Mutating a minibinder against a PadR-family transcription regulator

An arginine on a loop rich in charged residues is the most distinctive feature of this site, which also takes in nearby helices and strands. The target is a bacterial protein containing a PadR transcription regulator N-terminal domain.

Target sequence: MPQYSLGEFEELVLLMVAAQHDEAYGVSILEGLEAELGKGLNISAIHVALKRMEDKGFVKSRFGGITEDRGGRRKKYYIVTALGKKILDAQYEVRNSIYKRIPKISFG

Starting minibinder, 89 residues: GLSEKEKEFIEYLKNDVKPMAKLASDYENPDDEGENAVYDLYEYHGSPEIIDVLIDEAEETAKEKKGDPKVVRFARRMIEVLKEIKAKQ

Predicted complex (target, then binder):
Amino acid sequence: MPQYSLGEFEELVLLMVAAQHDEAYGVSILEGLEAELGKGLNISAIHVALKRMEDKGFVKSRFGGITEDRGGRRKKYYIVTALGKKILDAQYEVRNSIYKRIPKISFG
Amino acid sequence: GLSEKEKEFIEYLKNDVKPMAKLASDYENPDDEGENAVYDLYEYHGSPEIIDVLIDEAEETAKEKKGDPKVVRFARRMIEVLKEIKAKQ
């Protein structure tokens, strides 16, 4: 069964979690995606996507140690699982293979 | 009084608190999730003017969802942490 069914937003979130390996948390993911997309996002949308992907086994979460940045409270960190990375690779390959077939012409 | 821009931003924030609180029913530890929600919301959106808005929204959420103990615990933890932040300002 192909796993192409990750929604576009979920895929972007999962990519950012992977790109921020070991350091990904809600706000860092949000800020990273806003920088890439050039537009504002909702923090709740990030958390909804993360929970959905955690339920599917694409990410795992953990509360980190106490930090001064949060007044001595724990951040919730996310990491991509082996299954999550496999889904990212599969979706990238499909999109990349189709994209490479685009003729080098002016579209208008 | 609040400007039109500030009113729009407050509605934006209200659209974040309730969906995050609803997720609390699916988590094992709603107290930890409520604390984390405050820091994500406040770290990204925070100013002294926003703290009272977040408290009010969390209080409304606890009242609306009083039949869901995990959501209530989430919201009350949010309120507790927000009040602590406010007291330090």

All the structures and binding outcomes here come from prediction, and none has been measured.

At the start, the binder's first helix runs along target Asn42, Ser44, His47 and Lys51. Its second helix faces that arginine, Arg70, along with target Val27, Arg73 and Lys76. Each variant is made from the best design so far, the working design, and compared with it.

The first mutation is D40L. Binder Asp40, in the second helix, rests against target Val27, hydrogen bonds to His47 and forms a salt bridge with Arg70. If D40L is made, binding is predicted to be far poorer. No reliable placement of the binder emerges. Leucine is similar in shape to aspartate, so the likely problem is the missing carboxylate.

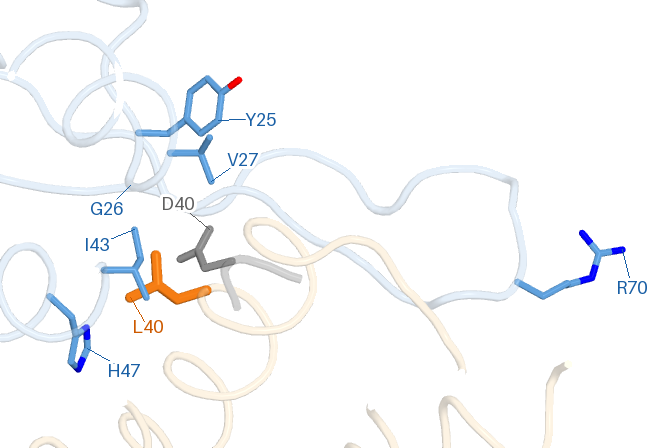
D40L near target Val27, His47 and Arg70, with the old side chain in gray, the new one in orange and target residues in blue. These views use one predicted model apiece and draw its polar contacts as dashes; the discussion ignores those that don't recur across predictions.

D40R gives the same aspartate's place, beside target His47 and Arg70, to a long, basic side chain. Its computed effect on binding is strongly negative. The complex is too uncertain to read contacts from, but arginine presumably turns an attraction to Arg70 into repulsion.

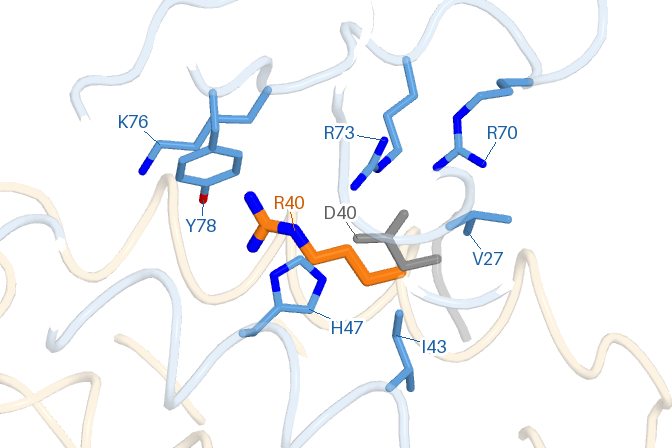
D40R among target Val27, His47, Arg70 and Arg73.

M20G removes a first-helix methionine that lies against target Ser44 and His47. The likely effect is that binding gets much weaker. The binder has no convincing docked position. Glycine takes away packing surface and tends to loosen a helix, and either could be responsible.

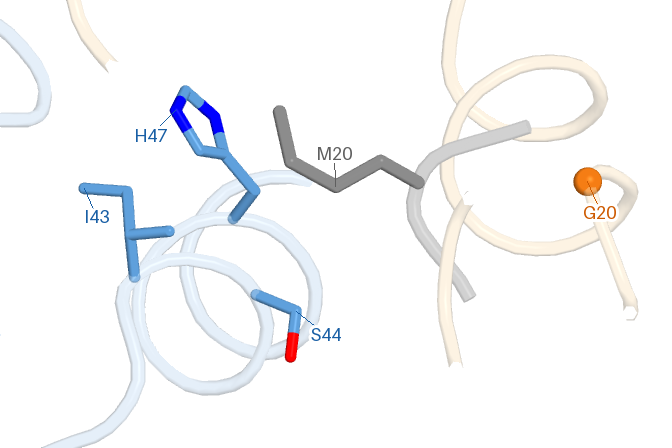
M20G laid onto the earlier design's pose, with target Ile43, Ser44 and His47.

D26A changes the last residue of the first helix, an aspartate that only grazes target Lys51. Prediction places it below the working design. Ala26 contacts target Val48, while binder Glu33 gains a salt bridge to target Lys51 but also approaches the like-charged Glu54. Further back, binder Tyr12 and Asp16 lose hydrogen bonds to the target backbone. The binder seems to shift, giving up more than it gains.

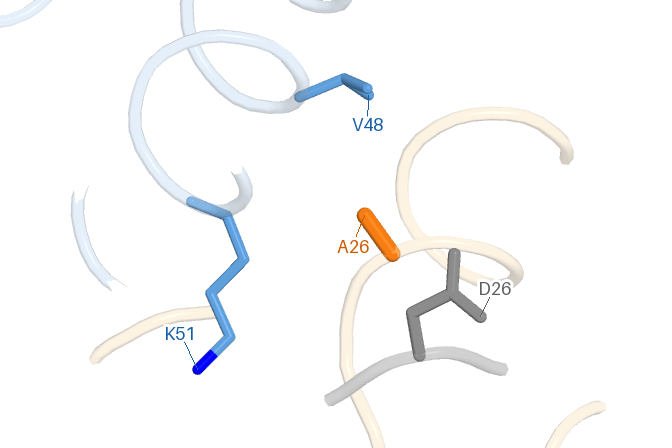
D26A near target Val48 and Lys51, with the old binder laid onto the new pose.

Y27L replaces the loop tyrosine just after that helix, which leans on target Lys51. With this mutation, the binder is expected to hold the target more loosely. Leu27 finds no lasting contact, and binder Tyr12 loses its hydrogen bond to the backbone of target Asn42. Leucine may lack the reach and flat face needed to lie along the lysine.

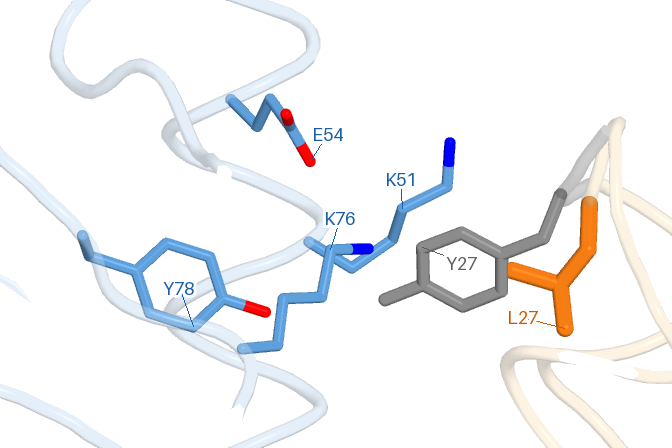
Y27L with target Lys51, Glu54, Lys76 and Tyr78.

D16G removes a first-helix aspartate that touches target Ile43 and hydrogen bonds to both the side chain and backbone of Ser44. When it is introduced, modelled binding is essentially unchanged. Gly16 makes only faint contact, and binder Tyr12 and Asn36 lose hydrogen bonds, but the backbone of binder Asn15 picks up target Ser44, which may compensate. The mutation is not kept.

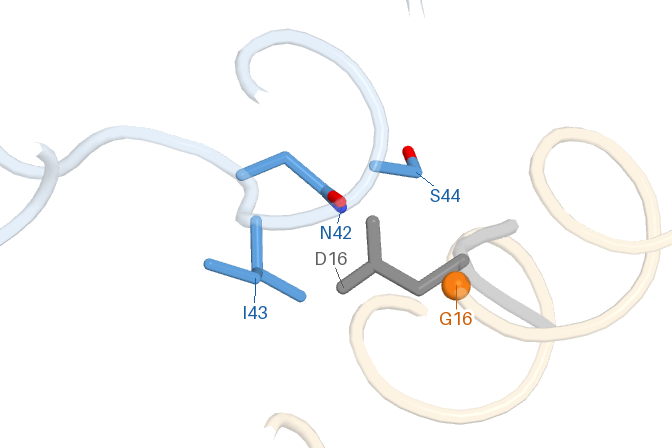
D16G beside target Asn42, Ile43 and Ser44.

D40F puts an aromatic ring in place of the aspartate that meets target Val27, His47 and Arg70. If this change is made, binding is likely to be far poorer. There is no trustworthy model of the complex, but a bulky nonpolar ring seems ill suited to a spot with such polar partners.

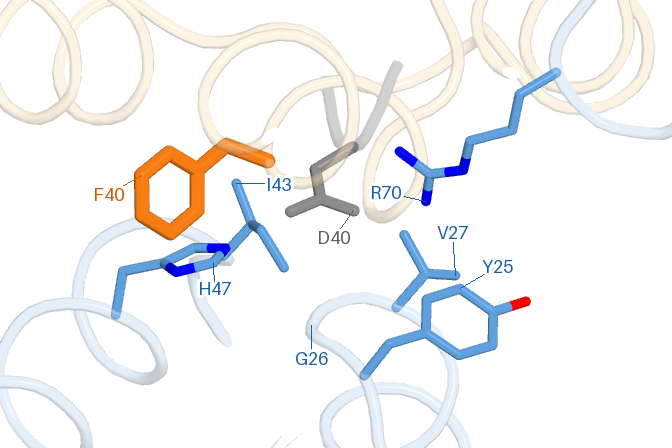
D40F laid onto the earlier design's pose, near target Val27, His47 and Arg70.

N36W enlarges a second-helix asparagine that contacts target Phe63 and hydrogen bonds to Arg70 and the backbone of Lys76. The predicted effect on binding is negative. Trp36 lies against target His47, Phe63 and Lys76 but makes neither hydrogen bond, suggesting that extra surface does not repay the loss of well-placed polar contacts.

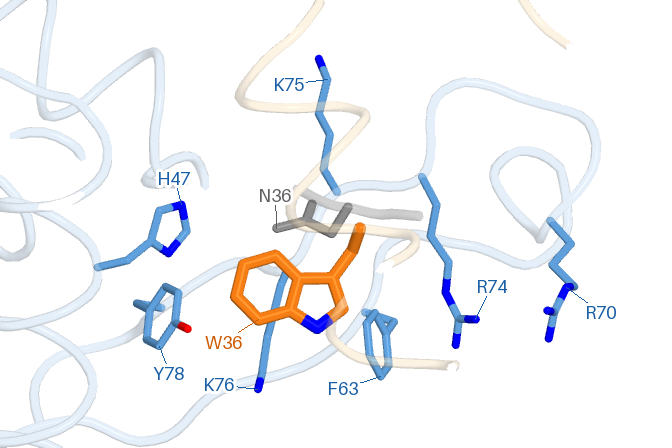
N36W among target His47, Phe63, Arg70 and Lys76.

D26G, still made from the starting sequence, removes the helix-end side chain that skims target Lys51. The likely effect is that binding gets stronger, and this becomes the working design. Gly26 also just skims Lys51, and binder Tyr12 loses its hydrogen bond to target Asn42, so the contacts do not explain the gain. Since alanine fares worse here, glycine may help by allowing a backbone turn that suits the end of the helix.

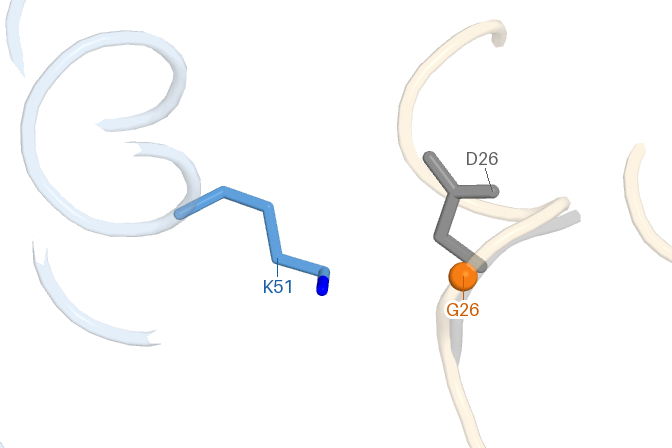
D26G next to target Lys51.

L41I swaps a second-helix leucine, which sits against target Ile43, for its isomer. The calculation places it level with the working design. Ile41 hardly reaches that target residue, hinting that this contact has some slack. The binder keeps its leucine.

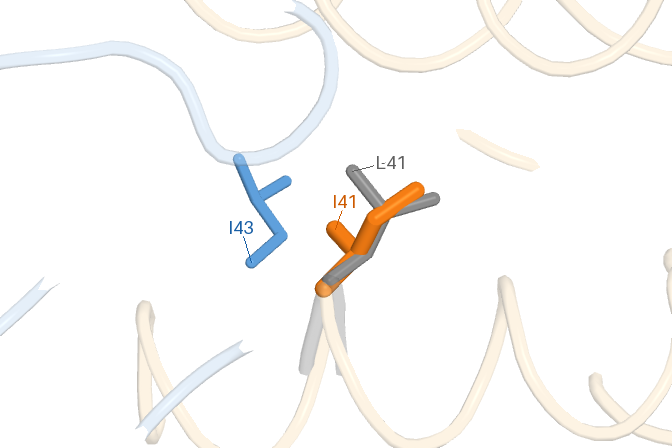
L41I next to target Ile43.

D40R is now tried with Gly26 present, again replacing the partner of target His47 and Arg70. Once it is made, the binder is predicted to bind much more loosely. As before, no dependable pose appears, so the change at binder position 26 apparently cannot offset a reversed charge here.

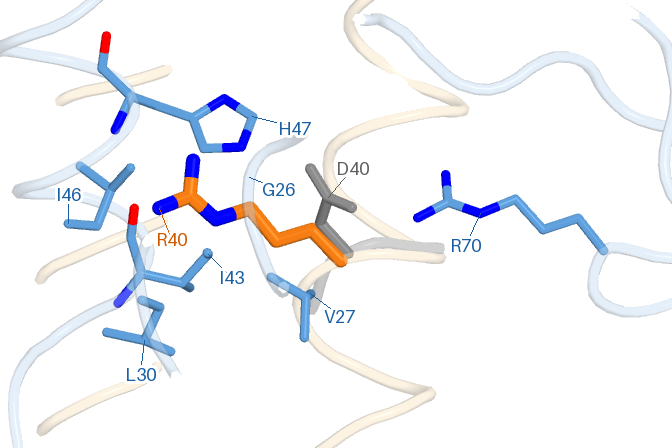
D40R laid onto the earlier design's pose, with target Val27, Ile43, His47 and Arg70.

P19V replaces a proline within the first helix that touches target Ser44. When it is introduced into the working design, computed binding improves, and the mutation is carried forward with D26G. Val19 touches the same serine, while binder Asp16 loses its hydrogen bond to that residue's backbone. With no contact gained, a plausible explanation is a more regular helix, since valine has the backbone NH that proline lacks.

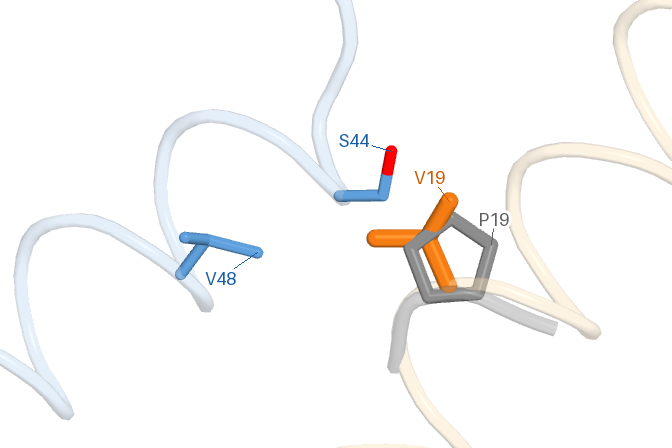
P19V with target Ser44 and Val48.

G26P alters the glycine ending the first helix, whose backbone now hydrogen bonds to target Lys51. If it is made, binding is expected to be far poorer. Pro26 rests on Lys51 without that bond, binder Met20 comes away from target Ser44, and binder Asp40 and Leu41 come away from target Ile43. Proline's rigid ring probably forbids the backbone shape that glycine allows, with effects reaching the second helix.

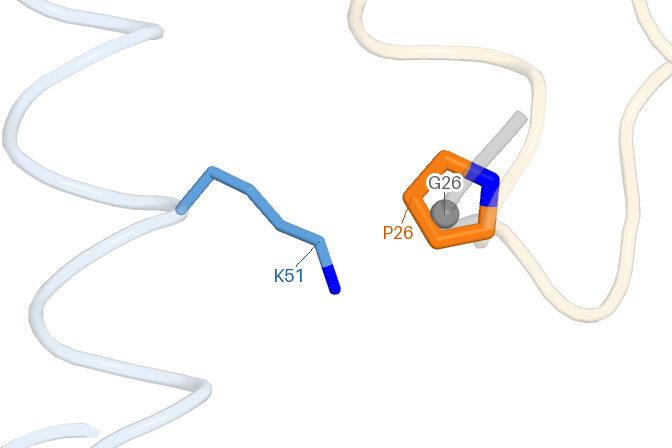
G26P next to target Lys51.

Y39G strips the second helix of a tyrosine that lies against target Arg70 and Arg73. Its modelled effect on binding is positive, so it joins the working design. Gly39 scarcely meets either arginine, but binder Tyr42 now settles against target Arg70 and Gly71, and binder Glu43 also packs against Arg70. Removing the ring may let the target loop draw closer to these neighbors.

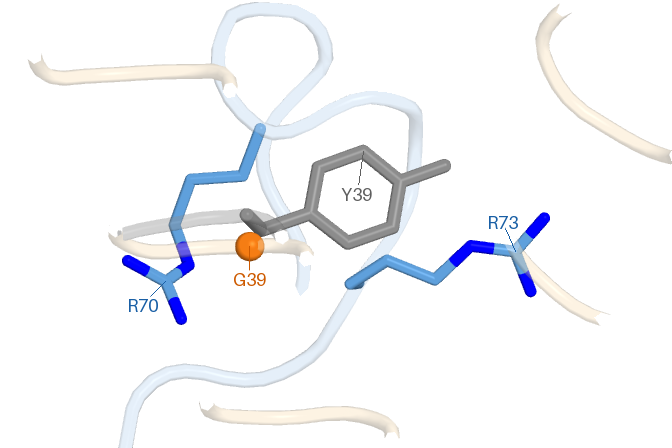
Y39G with target Arg70 and Arg73.

E43K reverses a charge in the second helix. Binder Glu43 hydrogen bonds to target Tyr25, touches Val27 and forms a salt bridge with Arg70, though it also sits near the acidic Asp69. The likely effect is that binding gets much weaker. Lys43 retains only the Val27 contact, binder Tyr42 leaves target Arg70 and Gly71, and binder Tyr44 leaves target Glu31. Pairing with Arg70 and Tyr25 appears to matter more than any repulsion from Asp69.

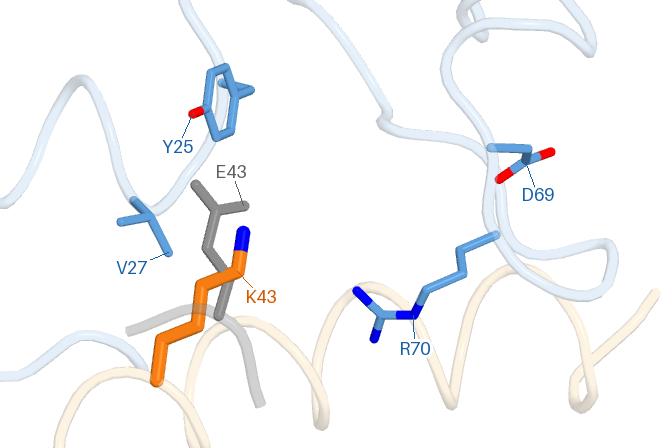
E43K among target Tyr25, Val27, Asp69 and Arg70.

Y27Q puts a flexible, polar side chain in place of the loop tyrosine resting on target Lys51. Prediction ranks it below the working design. Gln27 still reaches Lys51, but binder Tyr12 loses its packing against target Asn42, as do binder Asp16 and Met20 against target Ser44. Together with Y27L, this suggests that the ring helps seat the whole first helix.

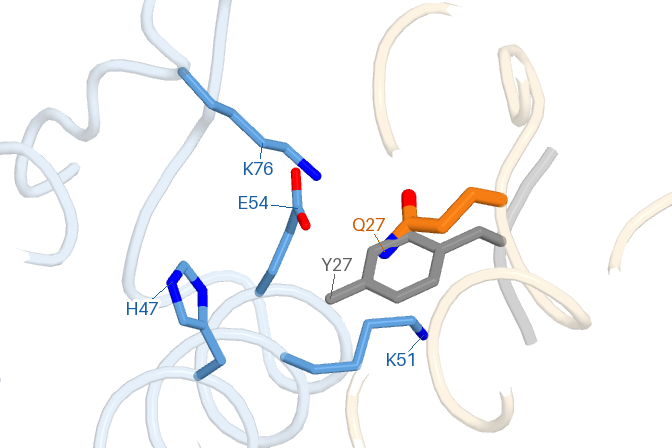
Y27Q with target His47, Lys51, Glu54 and Lys76.

The best design overall is D26G/P19V/Y39G. It is predicted to bind far better than the starting design, and its interface is modelled with confidence.

Final sequence: GLSEKEKEFIEYLKNDVKVMAKLASGYENPDDEGENAVGDLYEYHGSPEIIDVLIDEAEETAKEKKGDPKVVRFARRMIEVLKEIKAKQ

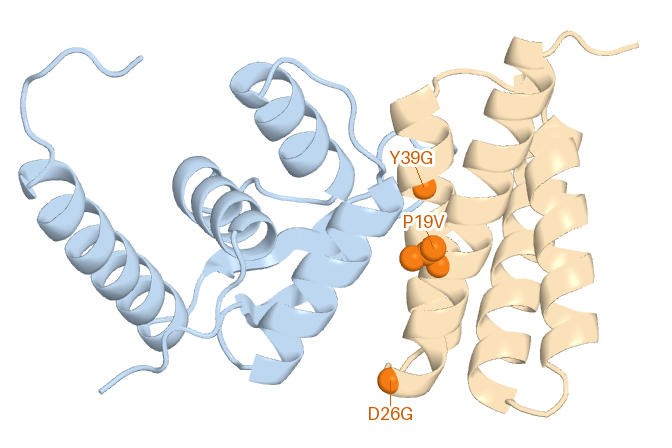
The final complex, with the target in pale blue, the binder in pale orange and the side chains that differ from the start as orange spheres.

Above all, the predictions favor acidic side chains at binder positions 40 and 43, both paired with target Arg70 and hydrogen bonded to His47 and Tyr25 respectively. They also favor the compact, polar Asn36 over tryptophan, Met20 against target Ser44 and His47, and the aromatic Tyr27 against target Lys51. Binder Asp32, Glu33 and Glu84 meet further basic target residues, and binder Tyr44 covers the helix around target Leu30, though none of these is tested by mutation.

Around those contacts, the models prefer glycine at binder position 26, valine over proline at 19, and glycine over tyrosine at 39, probably for reasons of backbone shape and fit. Positions 16 and 41 each tolerate the substitution tried. The changes to avoid, by these predictions, are a nonpolar or basic residue at 40, lysine at 43, glycine at 20, alanine or especially proline at 26, and loss of the ring at 27.